Biochemist: The target is a HIRAN domain-containing protein from Pseudomonadota, and the design is a 94-residue minibinder.

Target sequence: MLALLLGAGIASAQEQLTEAKVLLQSSRVAGFRYYEGRKLWPSMQLKDNLTLVREADNTYDANAVRVEWQGHKLGYVPRAENTALARFMDHGQHMEARITALSKDKRRGRWIEFDVYLSH

Starting binder: DEYVPYKLVLESSSGLKMESPVKYKDGKLYIDGLLVDQKTGKSKRLIAVAKNADEDNLIEMIVKVGTAMAKYIQKNPDLSEPETKLEFDVKDLQ

The predicted pose of the binder on its target:
């Protein structure tokens, strides 16, 4: 019986951890208007996590990196900006992305911008 | 312009955060950022110089130096001093 010692130690159990991350790039989501992003845009917030998914089998772009929010496809990292990211992901590097801007315009519609970090 | 296109971000579970541009010149990385406690607004200027940094592997060099700075912050979370200066030799870092 290894007891769950949840007692008085819980208040002091939080370890102070400090992480170093490298901010690699800032991008817009390419193709945002073609997927679920316009509909979901009102639910998104600054600093929300985005998931980057490598699409190595994408026949239109061998370096494709898909952008998702809460499991919903929003589009891609722009082709002009994805080569280094794709290489990092193919070598097993862990990427983190966060929303930095939520923008809308009467003519251009809705879009988002995000930062990409190499996390360790 | 000596700035590289990457920035170092340090973030602790206790709410200390720094985002710093990175300079590279003549085998050295330079980091000069403001470490801020997000809960209290207290801050400390954190300055680091790291020698023997490989220009052809800048991201790896930044990760090594940033990891060493993160370990320093974990051991020295006090922000009462207005600045801290750190020196590293990348050859001594993991």
């Amino acid at each position: 019986m290894l007891a769950l010692l949840l007692g008085a130690g819980i208040a002091s159990a939080q370890e102070q951890l400090t992480e170093a991350k490298v901010l690699l790039q800032s991008s817009r989501v390419a193709g945002f208007r073609y997927y679920e992003g316009r509909k979901l845009w009102p639910s998104m917030q600054l600093k929300d996590n985005l998931t980057l998914v490598r699409e190595a089998d994408n026949t239109y772009d061998a370096n494709a990196v898909r952008v998702e929010w809460q499991g919903h496809k929003l589009g891609y990292v722009p082709r002009a900006e994805n080569t280094a990211l794709a290489r990092f992901m193919d070598h097993g590097q862990h990427m983190e992305a966060r929303i930095t801007a939520l923008s809308k315009d009467k003519r251009r519609g809705r879009w988002i911008e995000f930062d990409v970090y190499l996390s360790h | 312009d000596e700035y590289v296109p990457y920035k170092l971000v340090l973030e602790s579970s206790s709410g200390l955060k720094m985002e710093s541009p990175v300079k590279y010149k003549d085998g050295k990385l330079y980091i000069d950022g403001l470490l801020v406690d997000q809960k209290t607004g207290k801050s400390k200027r954190l300055i680091a110089v790291a020698k023997n940094a490989d220009e052809d592997n800048l991201i790896e060099m930044i990760v090594k130096v940033g990891t060493a700075m993160a370990k320093y912050i974990q051991k020295n979370p006090d922000l009462s001093e207005p600045e801290t200066k750190l020196e590293f030799d990348v050859k001594d870092l993991q």

How does the binder sit?

Structural biologist: Every structure and outcome here is a computed prediction, not a measurement. The binder's first strand pairs with a target strand: binder K7, V9, E11 and the loop residue S13 form backbone hydrogen bonds with target L23, K21, E19 and L17, respectively. Alongside, the binder's first helix lies against target T18, V22, L24, F88 and H120.

Biochemist: Call the best design so far the baseline. Binder S13 hydrogen-bonds to the backbone of target E15 and L17. Is S13Y favourable or unfavourable for binding?

Structural biologist: Neither; it looks neutral in the prediction. Tyrosine rests against E15 and keeps the backbone pairing with L17, which probably needs no particular side chain. The baseline stays.

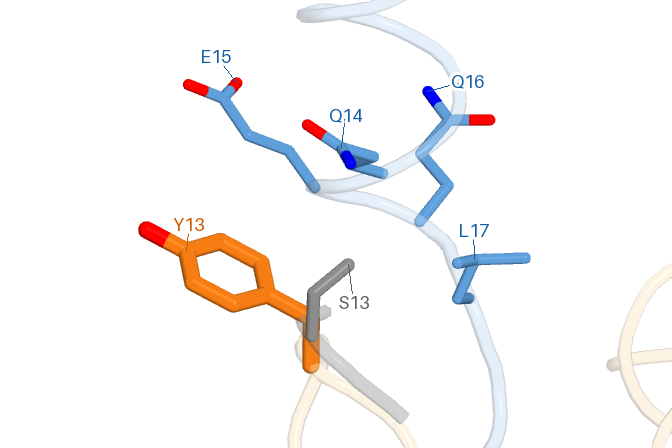
S13Y near target E15 and L17, with the old side chain gray, the new one orange and target residues blue. Each close-up shows one of several predicted models, with close polar atoms joined by dashes; the description keeps to bonds found in a majority of the models.

Biochemist: In the helix, binder I59 touches target L24 and F88. Would I59L be a step backward?

Structural biologist: No, the prediction is more like standing still. Leucine also reaches target V22 and L118, but touching more of this hydrophobic patch brings no evident benefit, so I59 stays.

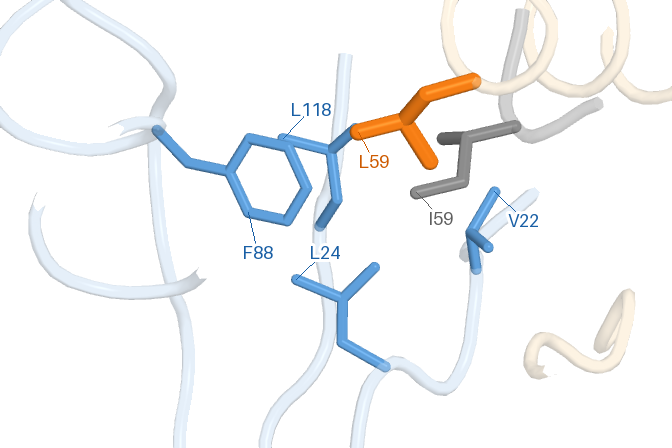
I59L among target V22, L24, F88 and L118.

Biochemist: Binder L10, on the strand, touches target A20, and V63, on the helix, touches target H120. Does the L10I, V63A variant bind less well than the baseline?

Structural biologist: No, it is predicted to bind better, and becomes the baseline. Both positions keep their partners. Isoleucine generally suits strands and alanine suits helices, which may help, but neither mutation can take the credit alone.

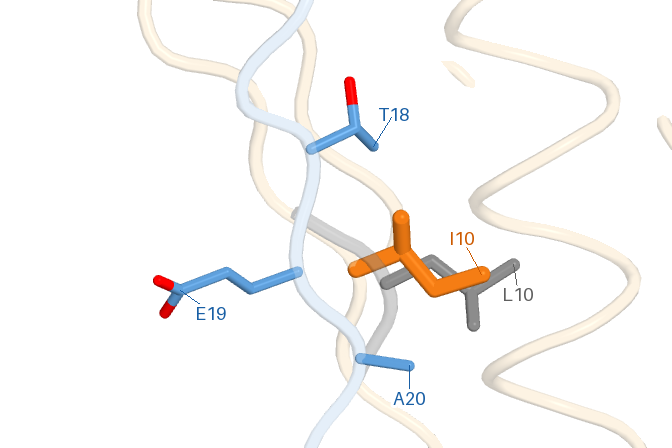
L10I beside target T18, E19 and A20.

Biochemist: On the strand, binder K7 lies against target L23, and S12 against target T18. Does K7W with S12I enhance affinity?

Structural biologist: No, predicted affinity is greatly diminished. W7 keeps lysine's contacts, but I12 only grazes T18, binder A70 and I73 lose that residue, and S13 loses its pairing with target L17. A larger residue at 12 may disrupt this corner, though W7 could contribute.

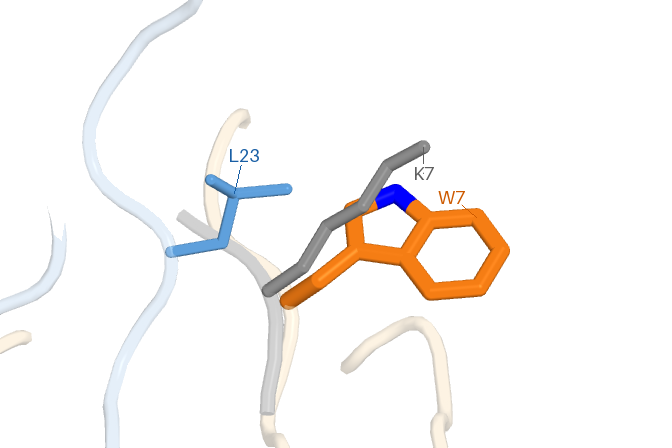
K7W beside target L23.

Biochemist: Binder S13 pairs with the backbone of target L17. How does S13K rate: better binder, worse or equivalent?

Structural biologist: Equivalent, as modelled, so serine stays. Lysine makes the same backbone bond, again suggesting that the main chain does the work.

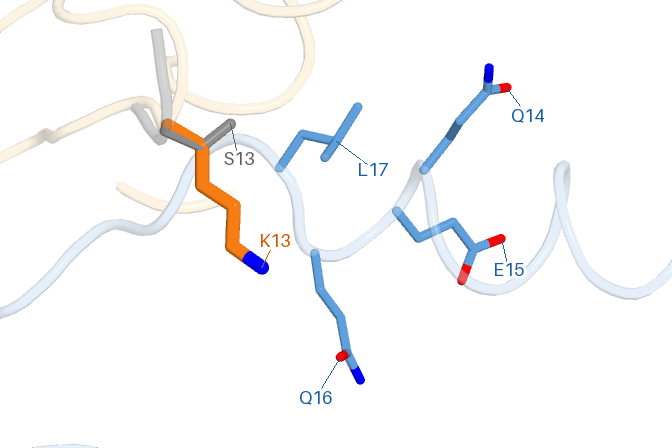
S13K near target Q14 through L17.

Biochemist: Binder S43, on the fifth strand, has no lasting target contact. Can S43T out-bind the baseline?

Structural biologist: No, it is predicted to tie. Threonine makes no steady contact either, presumably being too far from the interface to matter.

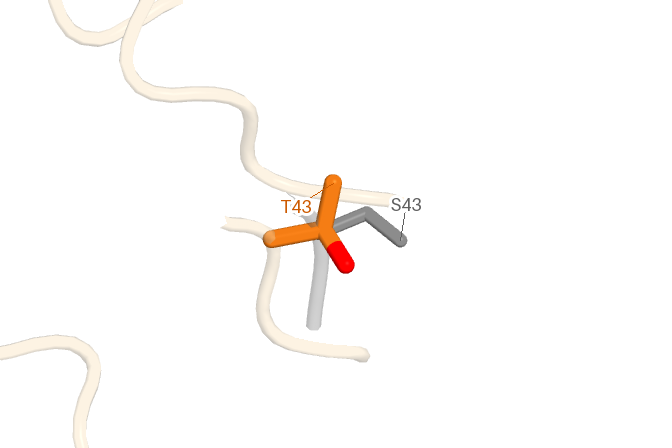
S43T, with no target residue close enough to show.

Biochemist: Binder I10 touches target A20, and A63 touches target H120. Is I10V with A63V favourable or unfavourable?

Structural biologist: Unfavourable, by prediction. Both contacts persist, but binder I59 loses target L24. Valine's branching near the backbone may fit poorly at helical position 63, or the shorter residue at 10 may cover A20 less well.

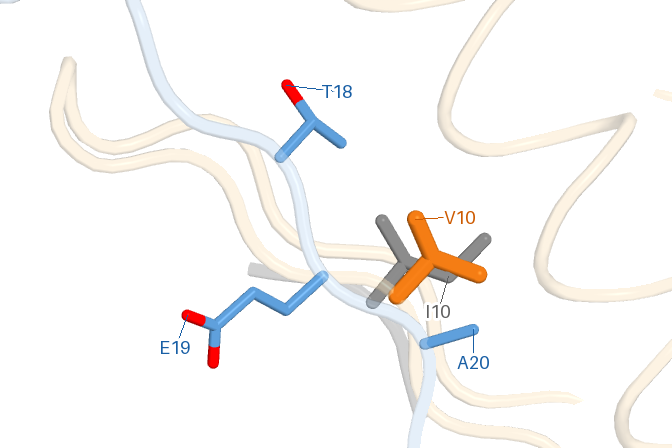
I10V beside target T18, E19 and A20.

Biochemist: In this baseline, binder I59 touches target V22, L24, F88 and L118. Would I59P be a step backward?

Structural biologist: No, a predicted step forward, and P59 joins the baseline. Proline keeps only L24 and F88, while binder Y6 gains target V22, and binder K64 and T67 reach target H120. Proline often disrupts helices, but here it may seat the helix more favourably.

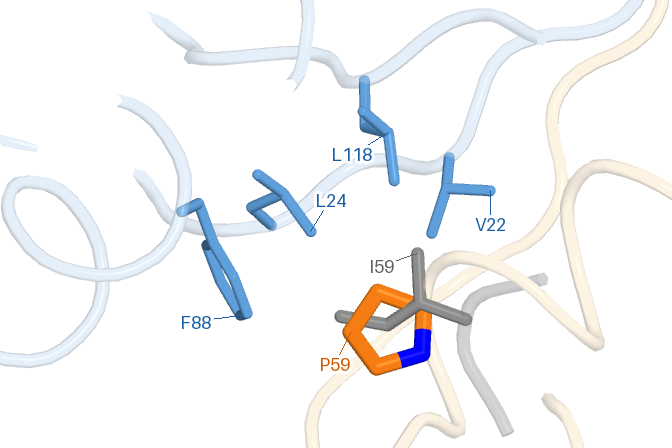
I59P among target V22, L24, F88 and L118.

Biochemist: Binder T67 now leans on target H120 from the helix. Does the T67Y variant bind less well?

Structural biologist: No, it is expected to bind just as well. Tyrosine touches the same histidine, and its ring apparently adds nothing, so T67 stays.

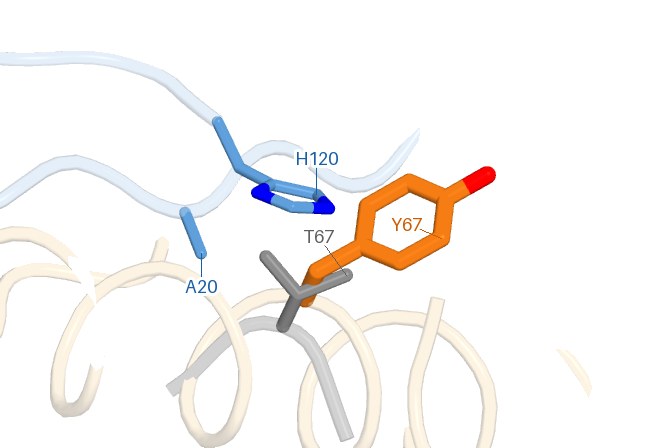
T67Y near target A20 and H120.

Biochemist: Binder K7 contacts target L23, and the helix residue I62 contacts target V22. Does K7L with I62V show enhanced affinity?

Structural biologist: No, computed affinity is diminished. Both keep their partners, but binder Q74 loses its hydrogen bond to the backbone of target T18. Valine may fill the space over V22 less completely, though its effect cannot be separated from that of K7L.

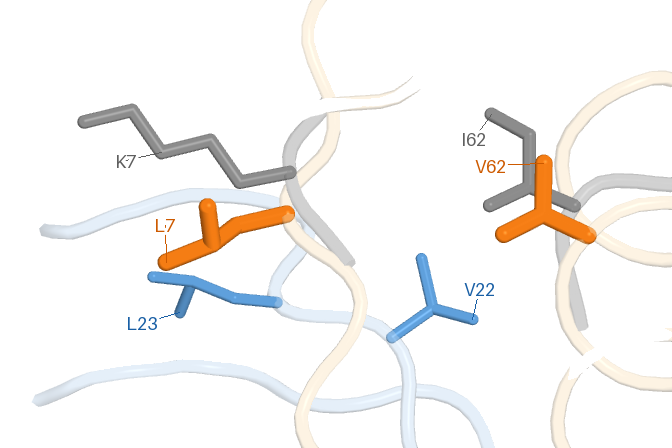
K7L and I62V with target V22 and L23.

Biochemist: Binder S13 bonds to target L17, and E60, in the helix, hydrogen-bonds to target H120. Is S13K with E60Q better, worse or equivalent?

Structural biologist: Equivalent in the prediction, and neither is kept. K13 retains the backbone pairing and rests on L17, while Q60 touches target Q93 instead of H120. The glutamate's hydrogen bond seems dispensable.

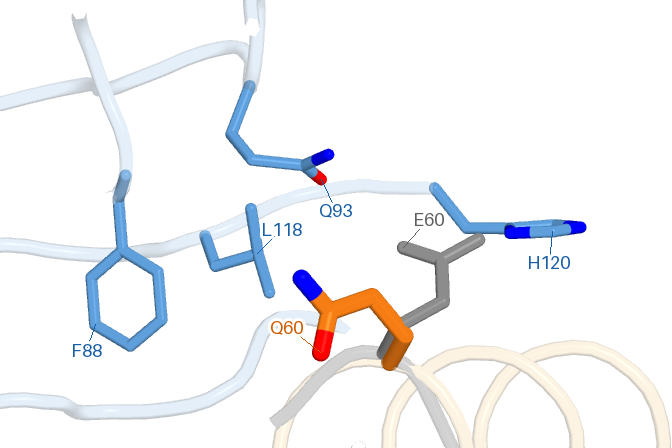
E60Q near target F88, Q93, L118 and H120.

Biochemist: Return to binder K7 on target L23 and binder S12 on target T18. Can the K7M, S12F variant out-bind the baseline?

Structural biologist: No, it is predicted to fall far short. Both residues keep their partners, but binder S13 unpairs from target L17, I73 leaves T18, and Q74 loses its bond to T18. Both variants that enlarge S12 disturb this corner, which suggests crowding, although both also change K7.

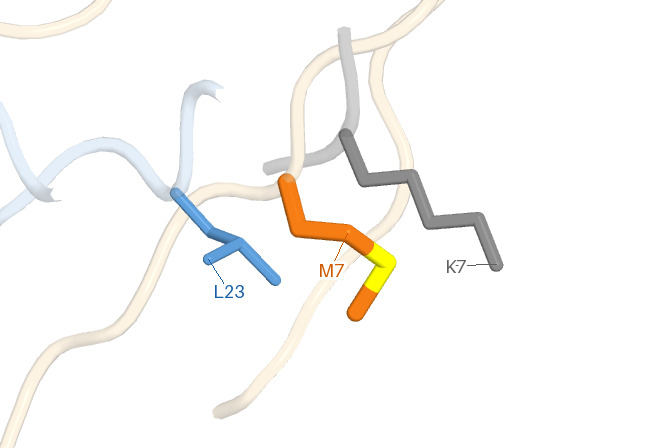
K7M beside target L23.

Biochemist: Binder I62 sits against target V22. Is I62W alone favourable or unfavourable?

Structural biologist: Strongly unfavourable, as modelled. Tryptophan still meets V22, but binder P59 loses target L24. The large ring probably props the helix away from the hydrophobic patch.

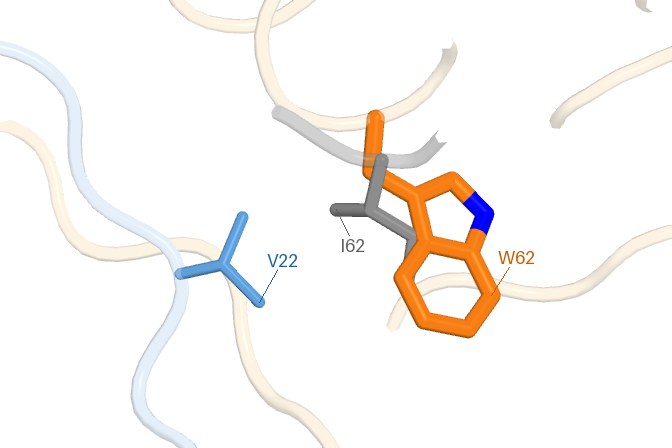
I62W against target V22.

Biochemist: Binder E11 pairs with the backbone of target E19, and I62 covers target V22. Would E11L with I62F be a step backward?

Structural biologist: Yes, predicted binding worsens. L11 preserves the pairing, but F62 scarcely meets V22. As with tryptophan, an aromatic ring seems a poor shape here, though E11L may share the blame.

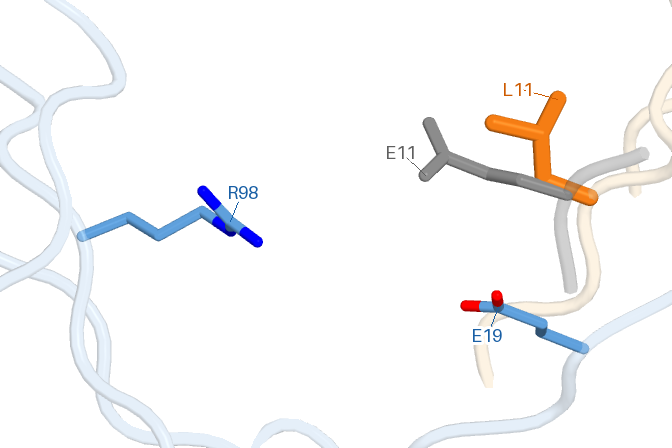
E11L near target E19 and R98.

Biochemist: Binder S13 bonds to target L17, and K64, in the helix, touches target H120. Does the S13N, K64E variant bind less well?

Structural biologist: No, just as well by prediction, and the baseline holds. N13 keeps the bonds and lies against target Q16 and L17. E64 still touches H120, suggesting that charge matters little there.

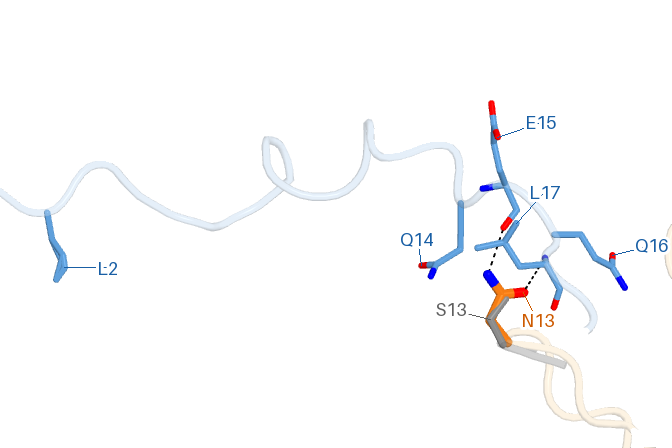
S13N near target Q14, E15, Q16 and L17.

Biochemist: On the helix, binder E60 hydrogen-bonds to target H120, and G66 just brushes target A20. Does E60N with G66Y enhance affinity?

Structural biologist: No, modelled affinity drops sharply. N60 bonds to target Q93, Y66 lands on target V22, and the binder shifts: V9 replaces K7 as the backbone partner of target L23. Tyrosine probably cannot fit where glycine sits and forces the strands out of register, though it is not tried alone.

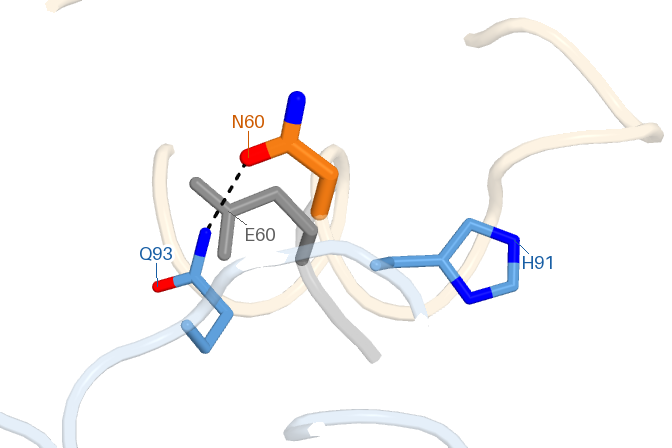
E60N near target H91 and Q93, with the old binder laid onto the new pose.

Biochemist: In the binder's loops, S14 touches and hydrogen-bonds to target Q16, and the backbone of Q94 bonds to target H120. Is S14L with Q94T better, worse or equivalent?

Structural biologist: Computed to be equivalent, so neither is adopted. T94 keeps the backbone bond, while L14 has no stable target contact. The link to Q16 appears to contribute little.

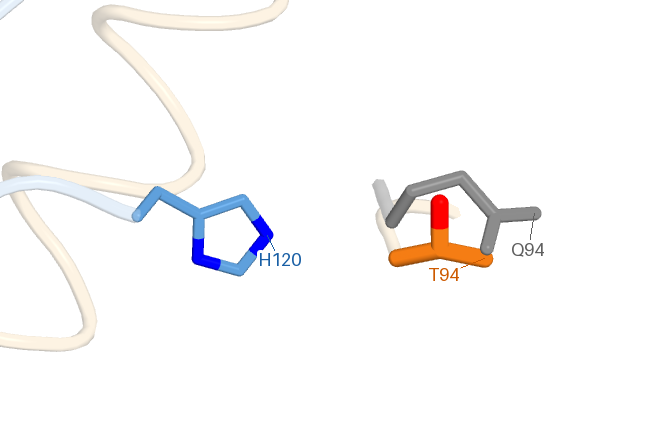
Q94T beside target H120.

Biochemist: Along the helix, binder K64 touches target H120, and A70 touches target T18 and E19. Can K64Y with A70L out-bind the baseline?

Structural biologist: No, it falls short in the prediction. Y64 keeps H120 and L70 adds target A20, but binder T67 loses H120, I73 loses T18, and Q74 loses its bond to T18. Leucine may lift this stretch of helix, although tyrosine could also interfere.

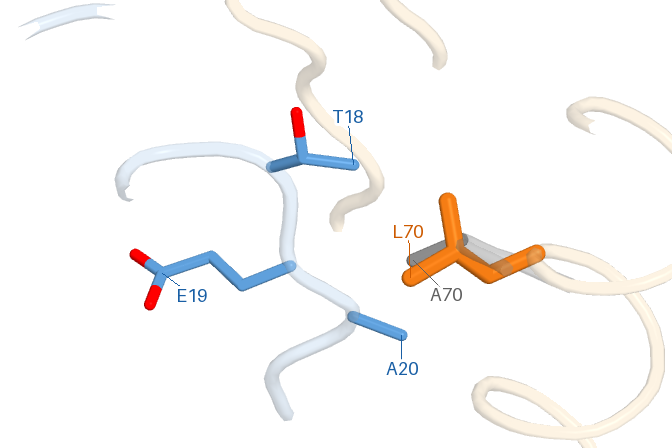
A70L against target T18, E19 and A20.

Biochemist: Binder A63 touches only target H120, and the loop residue E81 has no steady target contact. Is A63L with E81L favourable or unfavourable?

Structural biologist: Favourable, as predicted, and both are kept. L63 reaches target A20, K21, V22, L118, S119 and H120. Binder T67 gains a hydrogen bond to H120, while K64 and Q94 let go of it. L81 still makes no steady contact, so leucine filling space at 63 is the likelier cause, though the mutations come together.

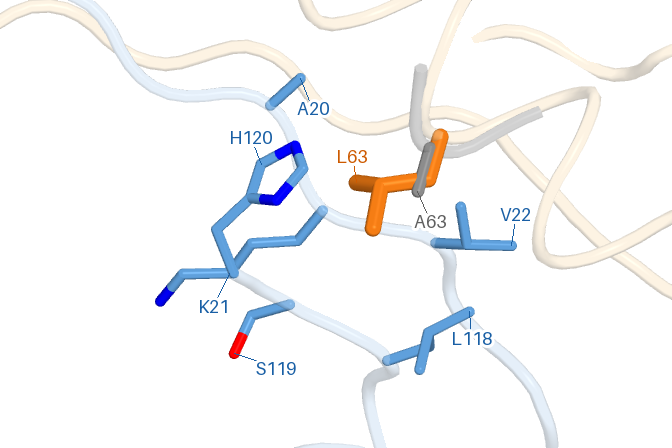
A63L among target A20, K21, V22, L118, S119 and H120.

Biochemist: Which design is best overall?

Structural biologist: That last variant, which differs from the start by L10I, I59P, V63L and E81L. It is predicted to bind far better than the start, with a confidently modelled interface.

Final binder: DEYVPYKLVIESSSGLKMESPVKYKDGKLYIDGLLVDQKTGKSKRLIAVAKNADEDNLPEMILKVGTAMAKYIQKNPDLSLPETKLEFDVKDLQ

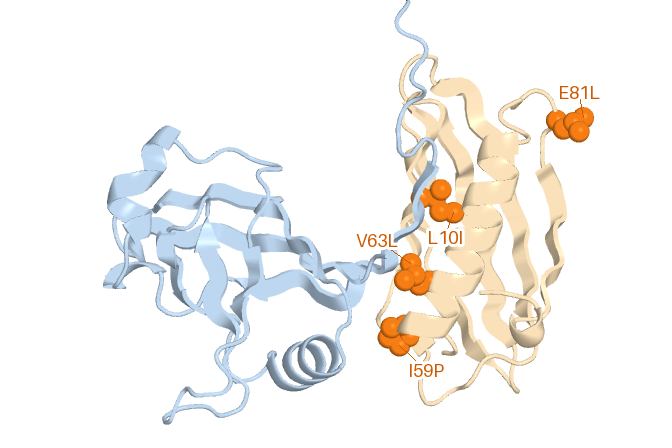
The final complex, with the target pale blue, the binder pale orange and side chains that differ from the start as orange spheres.

Biochemist: What does this target want from a binder?

Structural biologist: The predictions favour backbone pairing from binder positions 7, 9, 11 and 13 to target L23, K21, E19 and L17, with hydrophobic side chains fitted closely beside it. The preferred combination puts isoleucine at 10 over target A20, proline at 59 against target L24 and F88, isoleucine at 62 on target V22, and leucine at 63 reaching from that strand to the target's C-terminal residues. Binder I73 and Q74 hold the other end at target T18.

They also favour keeping binder S12, G66 and A70 small, although that evidence comes from paired mutations. Avoid aromatic rings at 62, and be wary of valine at 62 or 63. Every variant replacing K7 fares worse, but always alongside another suspect mutation. Binder positions 13, 14, 43, 67 and 94 tolerate the substitutions tried, with no predicted gain.